# Changing a minibinder against a YdhG-like protein, step by step

The target was the YdhG-like domain-containing protein from Halioglobus.

Target sequence: MTLPSNFVGTVRRRPRPVTPEVNAYLQALPDNWRARITGLIDMIAALYPDALLDSKYRMPAFRQGDGWVSVGSQKHYVSLYACSAEHLAAFRELHPGVKGGKGRLDFRDRDDIALDDLKQVVRSAMEQ

Starting minibinder sequence: GKLTKAKLLALLKKIFSDYGYDSESDAGKKFIKAFMANVKNESDLPFLLEFAKNNPESVIEEFKESQ

All structures and binding outcomes here were predicted by a model, so experiments might show something different.

## Step 1: N38E

Asn38, in the binder's second helix, became glutamate. Its original contacts were unknown, because the starting design could not be placed reliably on the target. The modeled complex suggested that N38E tightened binding, and the variant became the baseline. Glu38 lay against target Tyr57 and hydrogen-bonded to its backbone. The longer side chain may have helped anchor the helix to this target loop.

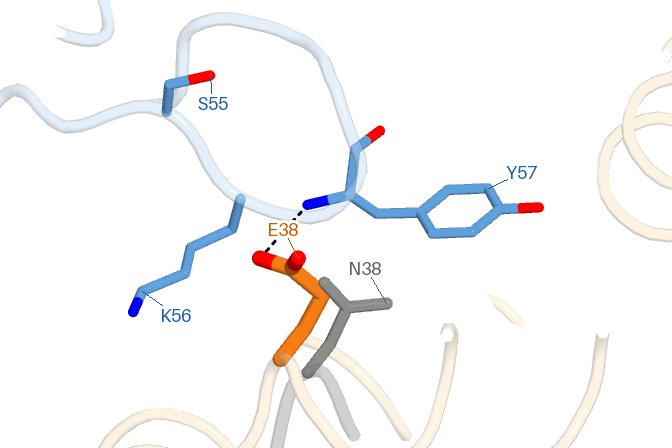
N38E beside target Ser55, Lys56 and Tyr57, with the old side chain gray, the new one orange and target residues blue. Dashes in these pictures mark polar contacts in a single prediction; the discussion ignores those that don't recur across predictions.

## Step 2: S43D

Ser43, in the binder's third helix, only grazed target Arg63 and was changed to aspartate. The model suggested that S43D left affinity lower than the baseline's, so serine stayed. Asp43 also just brushed Arg63, forming no salt bridge. A nearby opposite charge was apparently of little use without the geometry to pair with it.

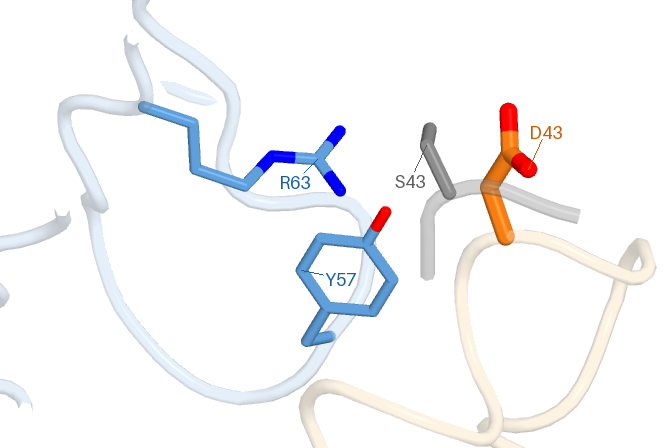
S43D with target Tyr57 and Arg63.

## Step 3: P46K

Lysine replaced binder Pro46, a third-helix residue with no consistent target contact. Our model suggested that P46K greatly enhanced recognition of the target, and N38E/P46K became the baseline.

Lys46 rested on target Asp66 and hydrogen-bonded to its backbone. Binder Ser43 and Ser58 gained hydrogen bonds to target Arg63 and Gln74, respectively, and binder Phe47 settled against target Ser70. Proline lacks the amide hydrogen used in helical bonding, so replacing it may have helped seat the helix, while lysine added its own contact.

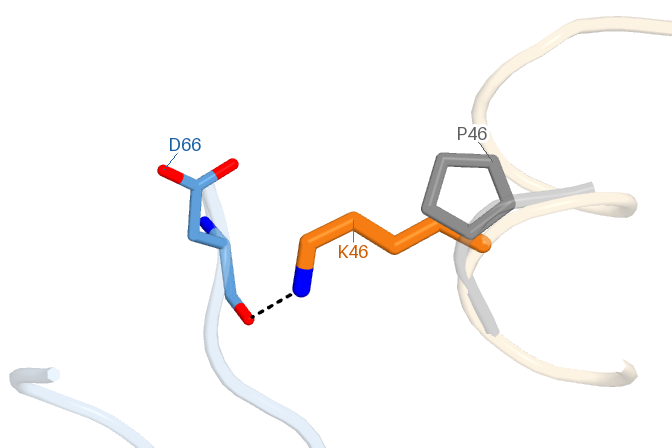
P46K next to target Asp66.

## Step 4: N55H

Binder Asn55, in the loop after the third helix, sat against target Tyr81 and Gly103 and was changed to histidine. In the prediction, N55H looked like a much worse binder than the baseline and was dropped. His55 kept those contacts and hydrogen-bonded to the backbone of target Lys102, but binder Lys46, Phe47 and Ser58 lost interactions. Accommodating the ring probably shifted the binder.

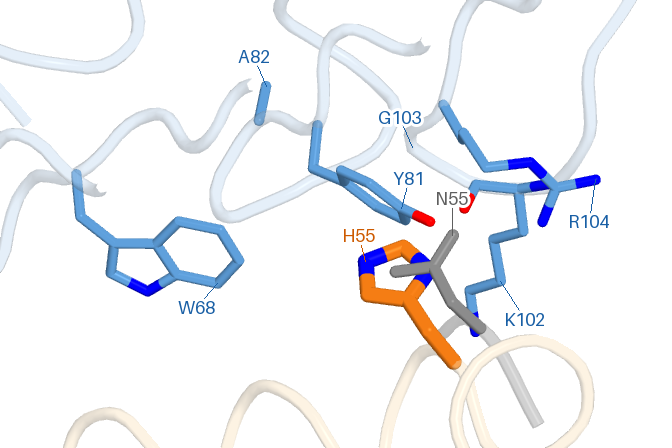
N55H among target Tyr81, Lys102 and Gly103.

## Step 5: F35M/F47N

Binder Phe35, which touched target Tyr57 from the second helix, became methionine. Binder Phe47, nestled among target Lys56, Ala61, Arg63, Trp68 and Ser70, became asparagine. The predicted outcome for engagement of the target was a large loss, and neither change was kept. The variant had no reliable placement. Losing the broad nonpolar surface of Phe47 was a plausible cause, though Met35 could also have contributed.

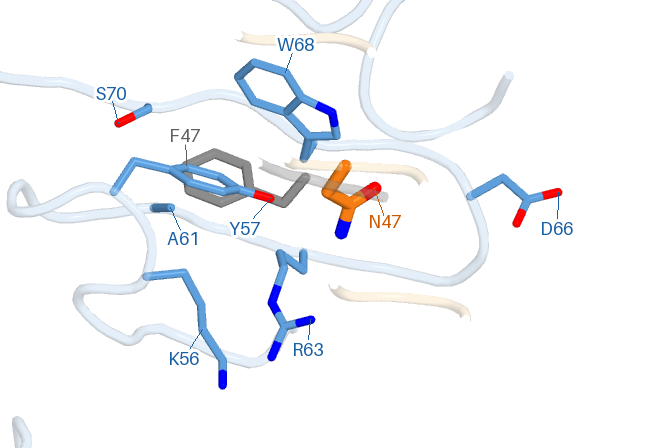
F47N with target residues including Lys56, Arg63 and Trp68.

## Step 6: K46Y

Binder Lys46, hydrogen-bonded to the backbone of target Asp66, became tyrosine. The variant was expected to be far less able to bind than the baseline, so lysine remained. Tyr46 still touched Asp66 but lacked the hydrogen bond, and binder Asn55 lost contact with target Gly103. This suggested that lysine offered something beyond the removal of proline.

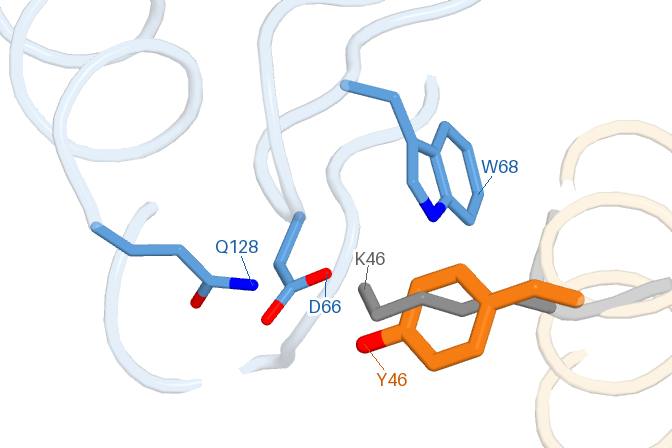
K46Y near target Asp66, Trp68 and Gln128.

## Step 7: F35L/F51I

Leucine replaced binder Phe35, beside target Tyr57, and isoleucine replaced binder Phe51, which met target Met59, Trp68 and Tyr81 from the third helix. The modeled complex suggested much looser binding than the baseline's, and the pair was discarded. No dependable arrangement emerged from which to read contacts. Smaller, branched side chains may have matched these largely aromatic surfaces poorly, but their separate effects were unresolved.

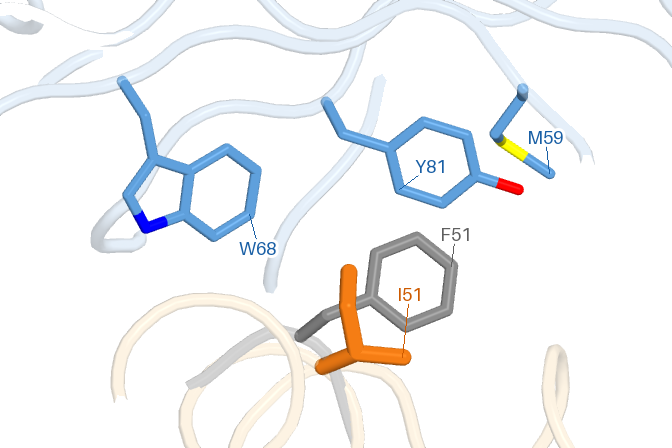
F51I with target Met59, Trp68 and Tyr81, the variant superimposed on the earlier design's pose.

## Step 8: L48Y/N54E

In the binder's third helix, Leu48 became tyrosine and Asn54 became glutamate. Leu48 had skimmed target Tyr57, while Asn54 had touched target Lys102 and hydrogen-bonded to the backbone of target Cys83. The model suggested that the pair left affinity far lower than before, and the baseline stood.

Tyr48 pressed against target Lys56 and Tyr57, bonding to the latter's backbone, and Glu54 moved to target Ser84. Binder Asp44 lost its packing against target Lys56, and binder Ser58 its hydrogen bonding to target Gln74. Either larger residue could have disturbed the wider fit.

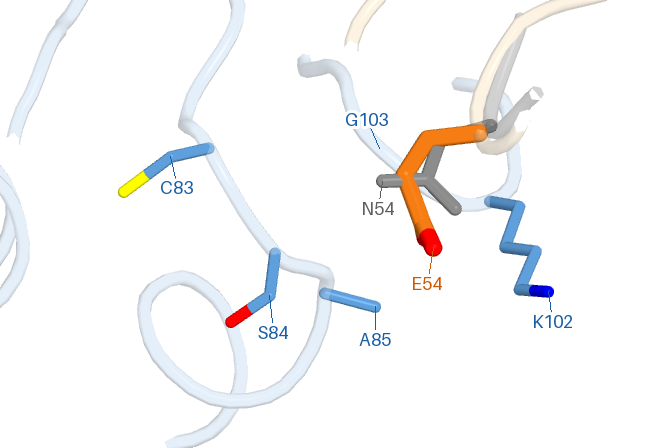
N54E beside target Cys83, Ser84 and Lys102.

## Step 9: E50Y/E62Q

Binder Glu50, which lay against target Trp68 and hydrogen-bonded to it, became tyrosine. Binder Glu62, in the fourth helix, touched target Tyr57 and formed a salt bridge with target Arg58; it became glutamine. Our model suggested that the pair hindered recognition, and it was not kept.

Tyr50 hardly met Trp68, and Gln62 retained only Tyr57. Binder Lys46 traded its hydrogen bond to target Asp66 for a salt bridge, while binder Asn54 and Ser58 lost hydrogen bonds. Removing either carboxylate might have explained the decline.

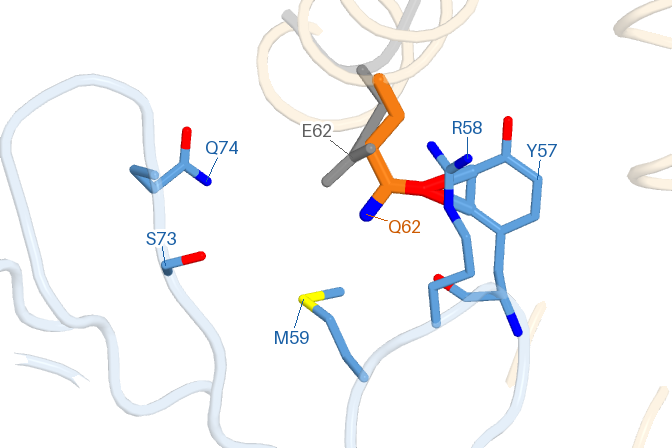
E62Q with target Tyr57, Arg58 and Gln74.

## Step 10: E65K

Glu65, in the binder's fourth helix, hydrogen-bonded to the backbone of target Lys75 and was changed to lysine. The modeled variant looked like neither a better nor a worse binder than the baseline, which was retained. Lys65 bonded to the backbone of target Ser73 instead, and binder Ser58 and Glu61 lost contacts with target Gln74. This end of the helix seemed tolerant of either charge.

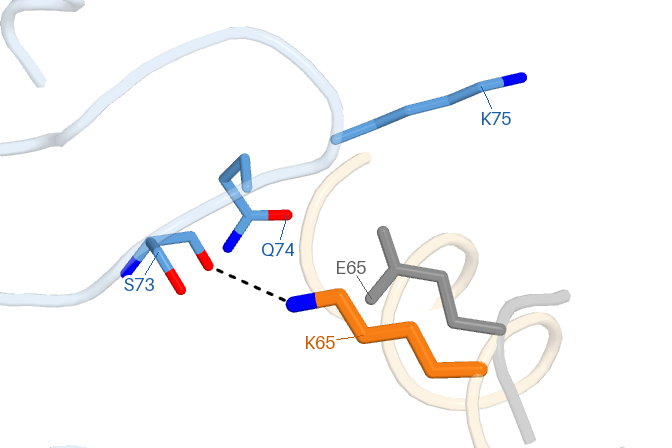
E65K alongside target Ser73, Gln74 and Lys75.

## Step 11: E50F

Binder Glu50, the third-helix partner of target Trp68, became phenylalanine. The computed outcome for engagement was a large loss, so glutamate stayed. The variant could not be positioned with confidence. Phenylalanine cannot replace the carboxylate's hydrogen bond, and together with the earlier tyrosine variant, this suggested that an aromatic ring suited the position poorly.

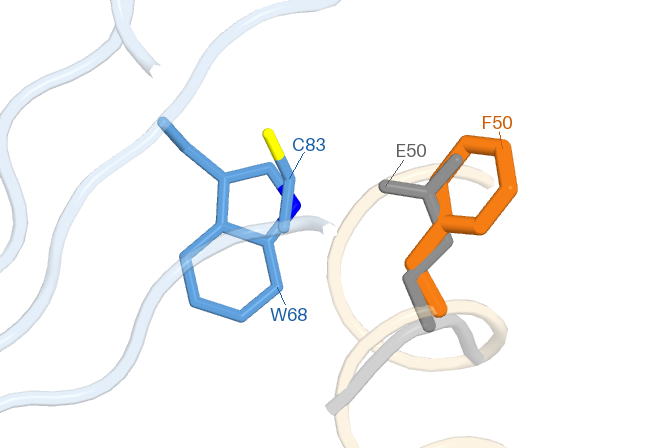
E50F with target Trp68 and Cys83.

## Step 12: D44Y

Tyrosine replaced binder Asp44, a third-helix residue that formed salt bridges with target Lys56 and Arg63 but sat near the like charge of target Asp54. D44Y was predicted to leave the binder less able to bind, and was set aside. Tyr44 hydrogen-bonded to target Asp54 and Arg63, while binder Ser43, Lys46 and Phe47 lost contacts. The salt bridges were probably worth more than relief from the repulsion.

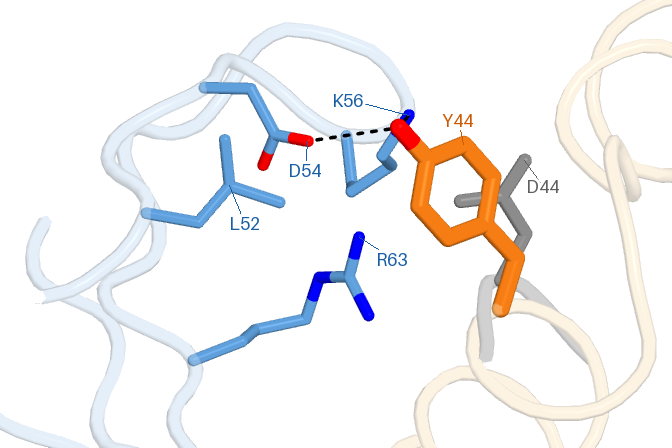
D44Y among target Leu52, Asp54, Lys56 and Arg63.

## Step 13: F35W/D44Y

Binder Phe35, against target Tyr57, became tryptophan, and binder Asp44, paired with target Lys56 and Arg63, again became tyrosine. The modeled complex suggested greatly loosened binding, leaving the baseline in place. Trp35 made only glancing contact with target Lys56 and Tyr57, while Tyr44 again bonded to target Asp54 and Arg63. Because D44Y alone had cost less, the bulkier ring at position 35 probably added to the penalty.

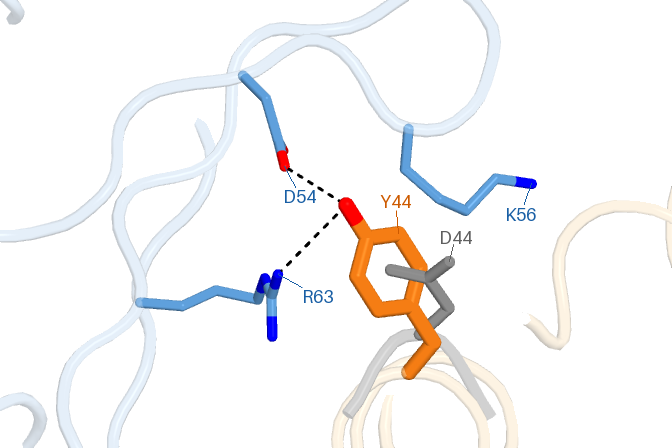
D44Y in the F35W/D44Y variant, with target Asp54, Lys56 and Arg63.

## Step 14: F35L/S58L

Leucine replaced both binder Phe35, next to target Tyr57, and binder Ser58, which hydrogen-bonded to target Gln74 and Tyr81 from the fourth helix. The model suggested lower affinity than the baseline's, and neither change was carried forward.

Leu35 had no lasting target contact, and Leu58 touched Gln74 and Tyr81 without hydrogen bonds. Binder Leu48 and Asn55 gained contacts, while binder Phe31, Asp44 and Lys46 lost some. The missing ring, the missing hydroxyl or both could have been responsible.

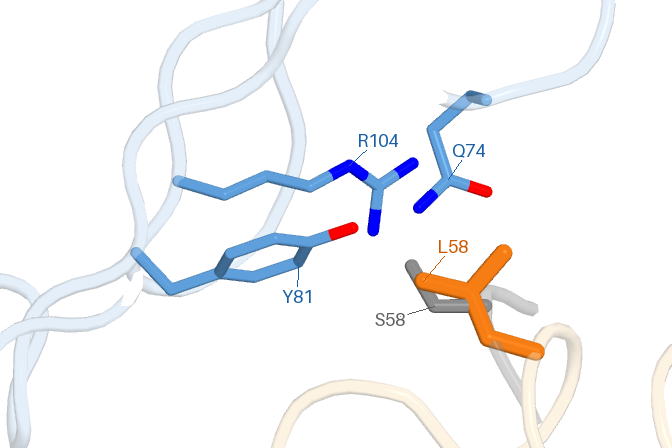
S58L beside target Gln74, Tyr81 and Arg104.

## Step 15: L48A/N54D

Binder Leu48, lightly touching target Tyr57, became alanine. Binder Asn54, in contact with target Lys102 and the backbone of target Cys83, became aspartate. In the model, the variant looked like a better binder, and N38E/P46K/L48A/N54D became the baseline.

Ala48 fitted against Tyr57, and binder Asp54 formed a salt bridge with Lys102. Binder Phe35, Glu38 and Phe47 gained interactions with Tyr57, although binder Phe31 left it and binder Ser58 stopped bonding to target Gln74. Alanine may have made room for Tyr57, while aspartate placed a charge where the longer glutamate of step 8 had not. Neither change was tested alone.

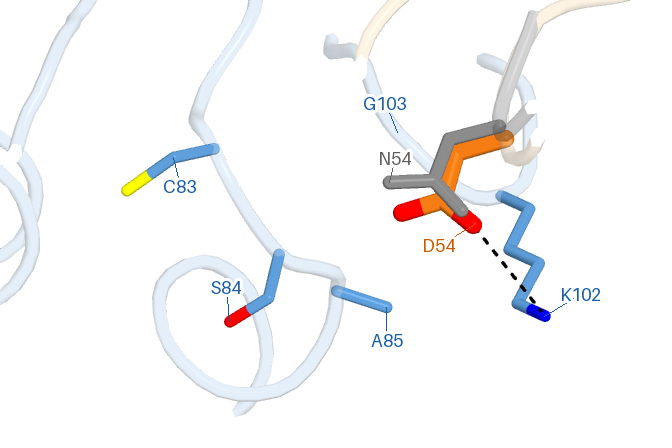
N54D near target Cys83, Ser84 and Lys102.

## Step 16: F47Q

Binder Phe47, now surrounded by target Lys56, Tyr57, Ala61, Arg63, Trp68 and Ser70, became glutamine. Our model suggested that F47Q hindered recognition, so phenylalanine was retained. Gln47 hydrogen-bonded to Arg63 but no longer reached Lys56, Ala61 or Ser70, and binder Phe35 and Glu38 lost hydrogen bonds with Tyr57. A polar amide apparently filled this site less well than the ring, consistent with step 5.

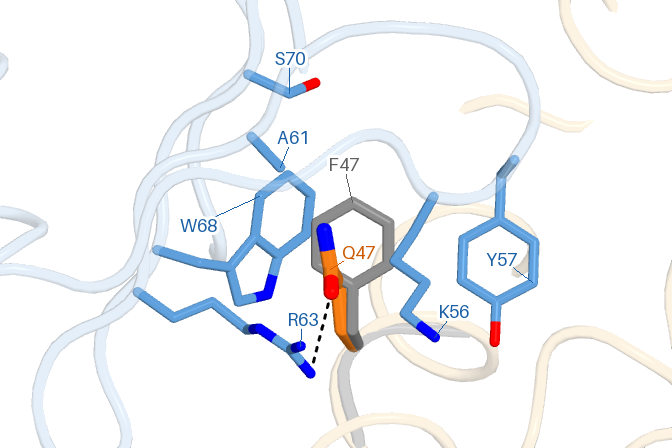
F47Q amid target Tyr57, Ala61, Arg63 and Trp68.

## Step 17: E61N

Glu61, in the binder's fourth helix, formed a salt bridge with target Lys75 and was changed to asparagine. Predicted engagement of the target was essentially unchanged, and the baseline kept glutamate. Asn61 only brushed target Gln74. The lost bridge seemed to contribute little, as is common when water competes for charged groups.

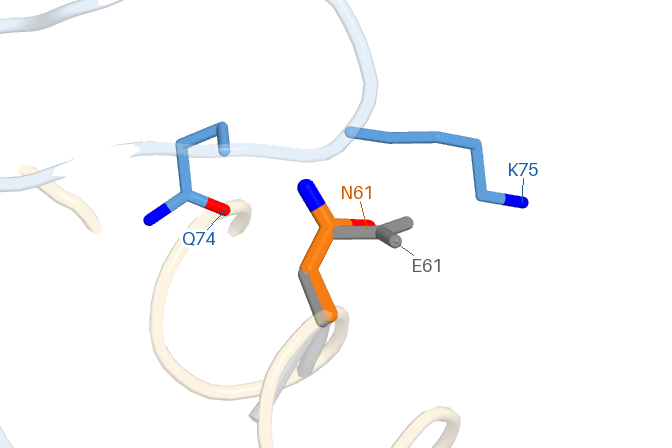
E61N with target Gln74 and Lys75.

## Step 18: N55E

Binder Asn55, still tucked against target Tyr81 and Gly103, became glutamate. N55E was expected to leave the binder far less able to bind, and was rejected. Glu55 instead touched target Gln74 and hydrogen-bonded to target Tyr77, while binder Glu57 lost its salt bridge with target Arg104. As with histidine, a larger residue here appeared to displace the binder.

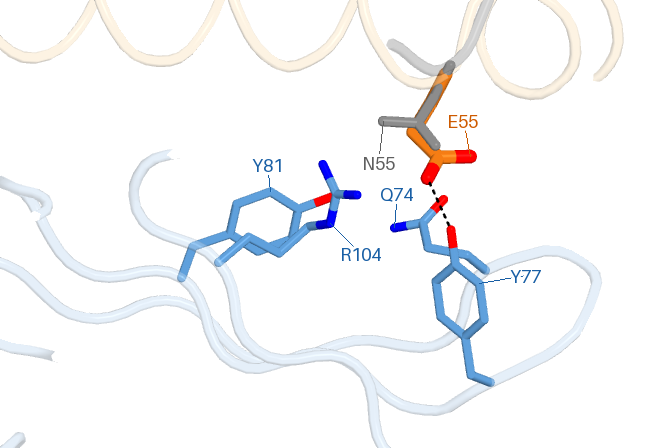
N55E with target Gln74, Tyr77, Tyr81 and Arg104, the old binder superimposed on the new pose.

## The resulting design: N38E/P46K/L48A/N54D

The baseline from step 15 ranked best overall. It was predicted to bind far better than the start, through a confidently modeled interface.

Final sequence: GKLTKAKLLALLKKIFSDYGYDSESDAGKKFIKAFMAEVKNESDLKFALEFAKDNPESVIEEFKESQ

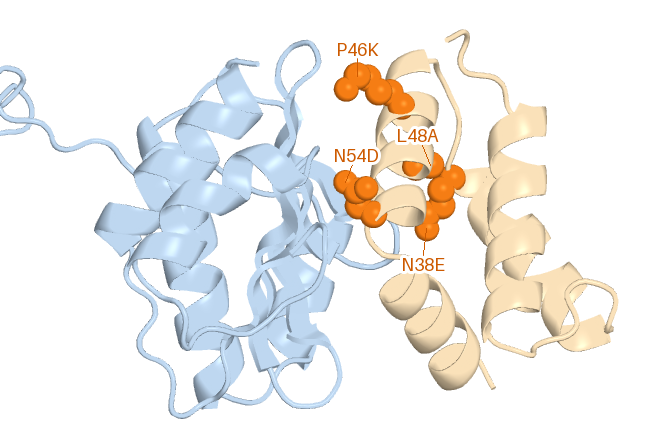
The whole final complex, with the target pale blue, the binder pale orange and side chains that differ from the start as orange spheres.

## What this target wants from a binder

The predictions favored an interface built around the binder's third helix, with Phe47 and Phe51 covering the target strands around Trp68 and Glu50 hydrogen-bonding to that tryptophan. Target Tyr57 was best accommodated by binder Phe35, Glu38 and a small Ala48.

Around this center, the model favored binder Asp44 against target Lys56 and Arg63, binder Lys46 at target Asp66, and binder Asp54 beside target Lys102. Compact, polar Asn55 and Ser58 on the binder suited the surface at target Tyr81. Evidence for binder positions 35, 48, 51, 54 and 58 came only from paired changes, while positions 61 and 65 tolerated the replacements tried.

The predictions argued against aspartate at binder position 43, tyrosine at 44, proline or tyrosine at 46, polar amides at 47, aromatic rings at 50 and larger residues at 55. Several disfavored variants gained a local hydrogen bond while losing contacts elsewhere, so the favored side chains appeared to be those that fitted their own site and kept the rest of the binder seated.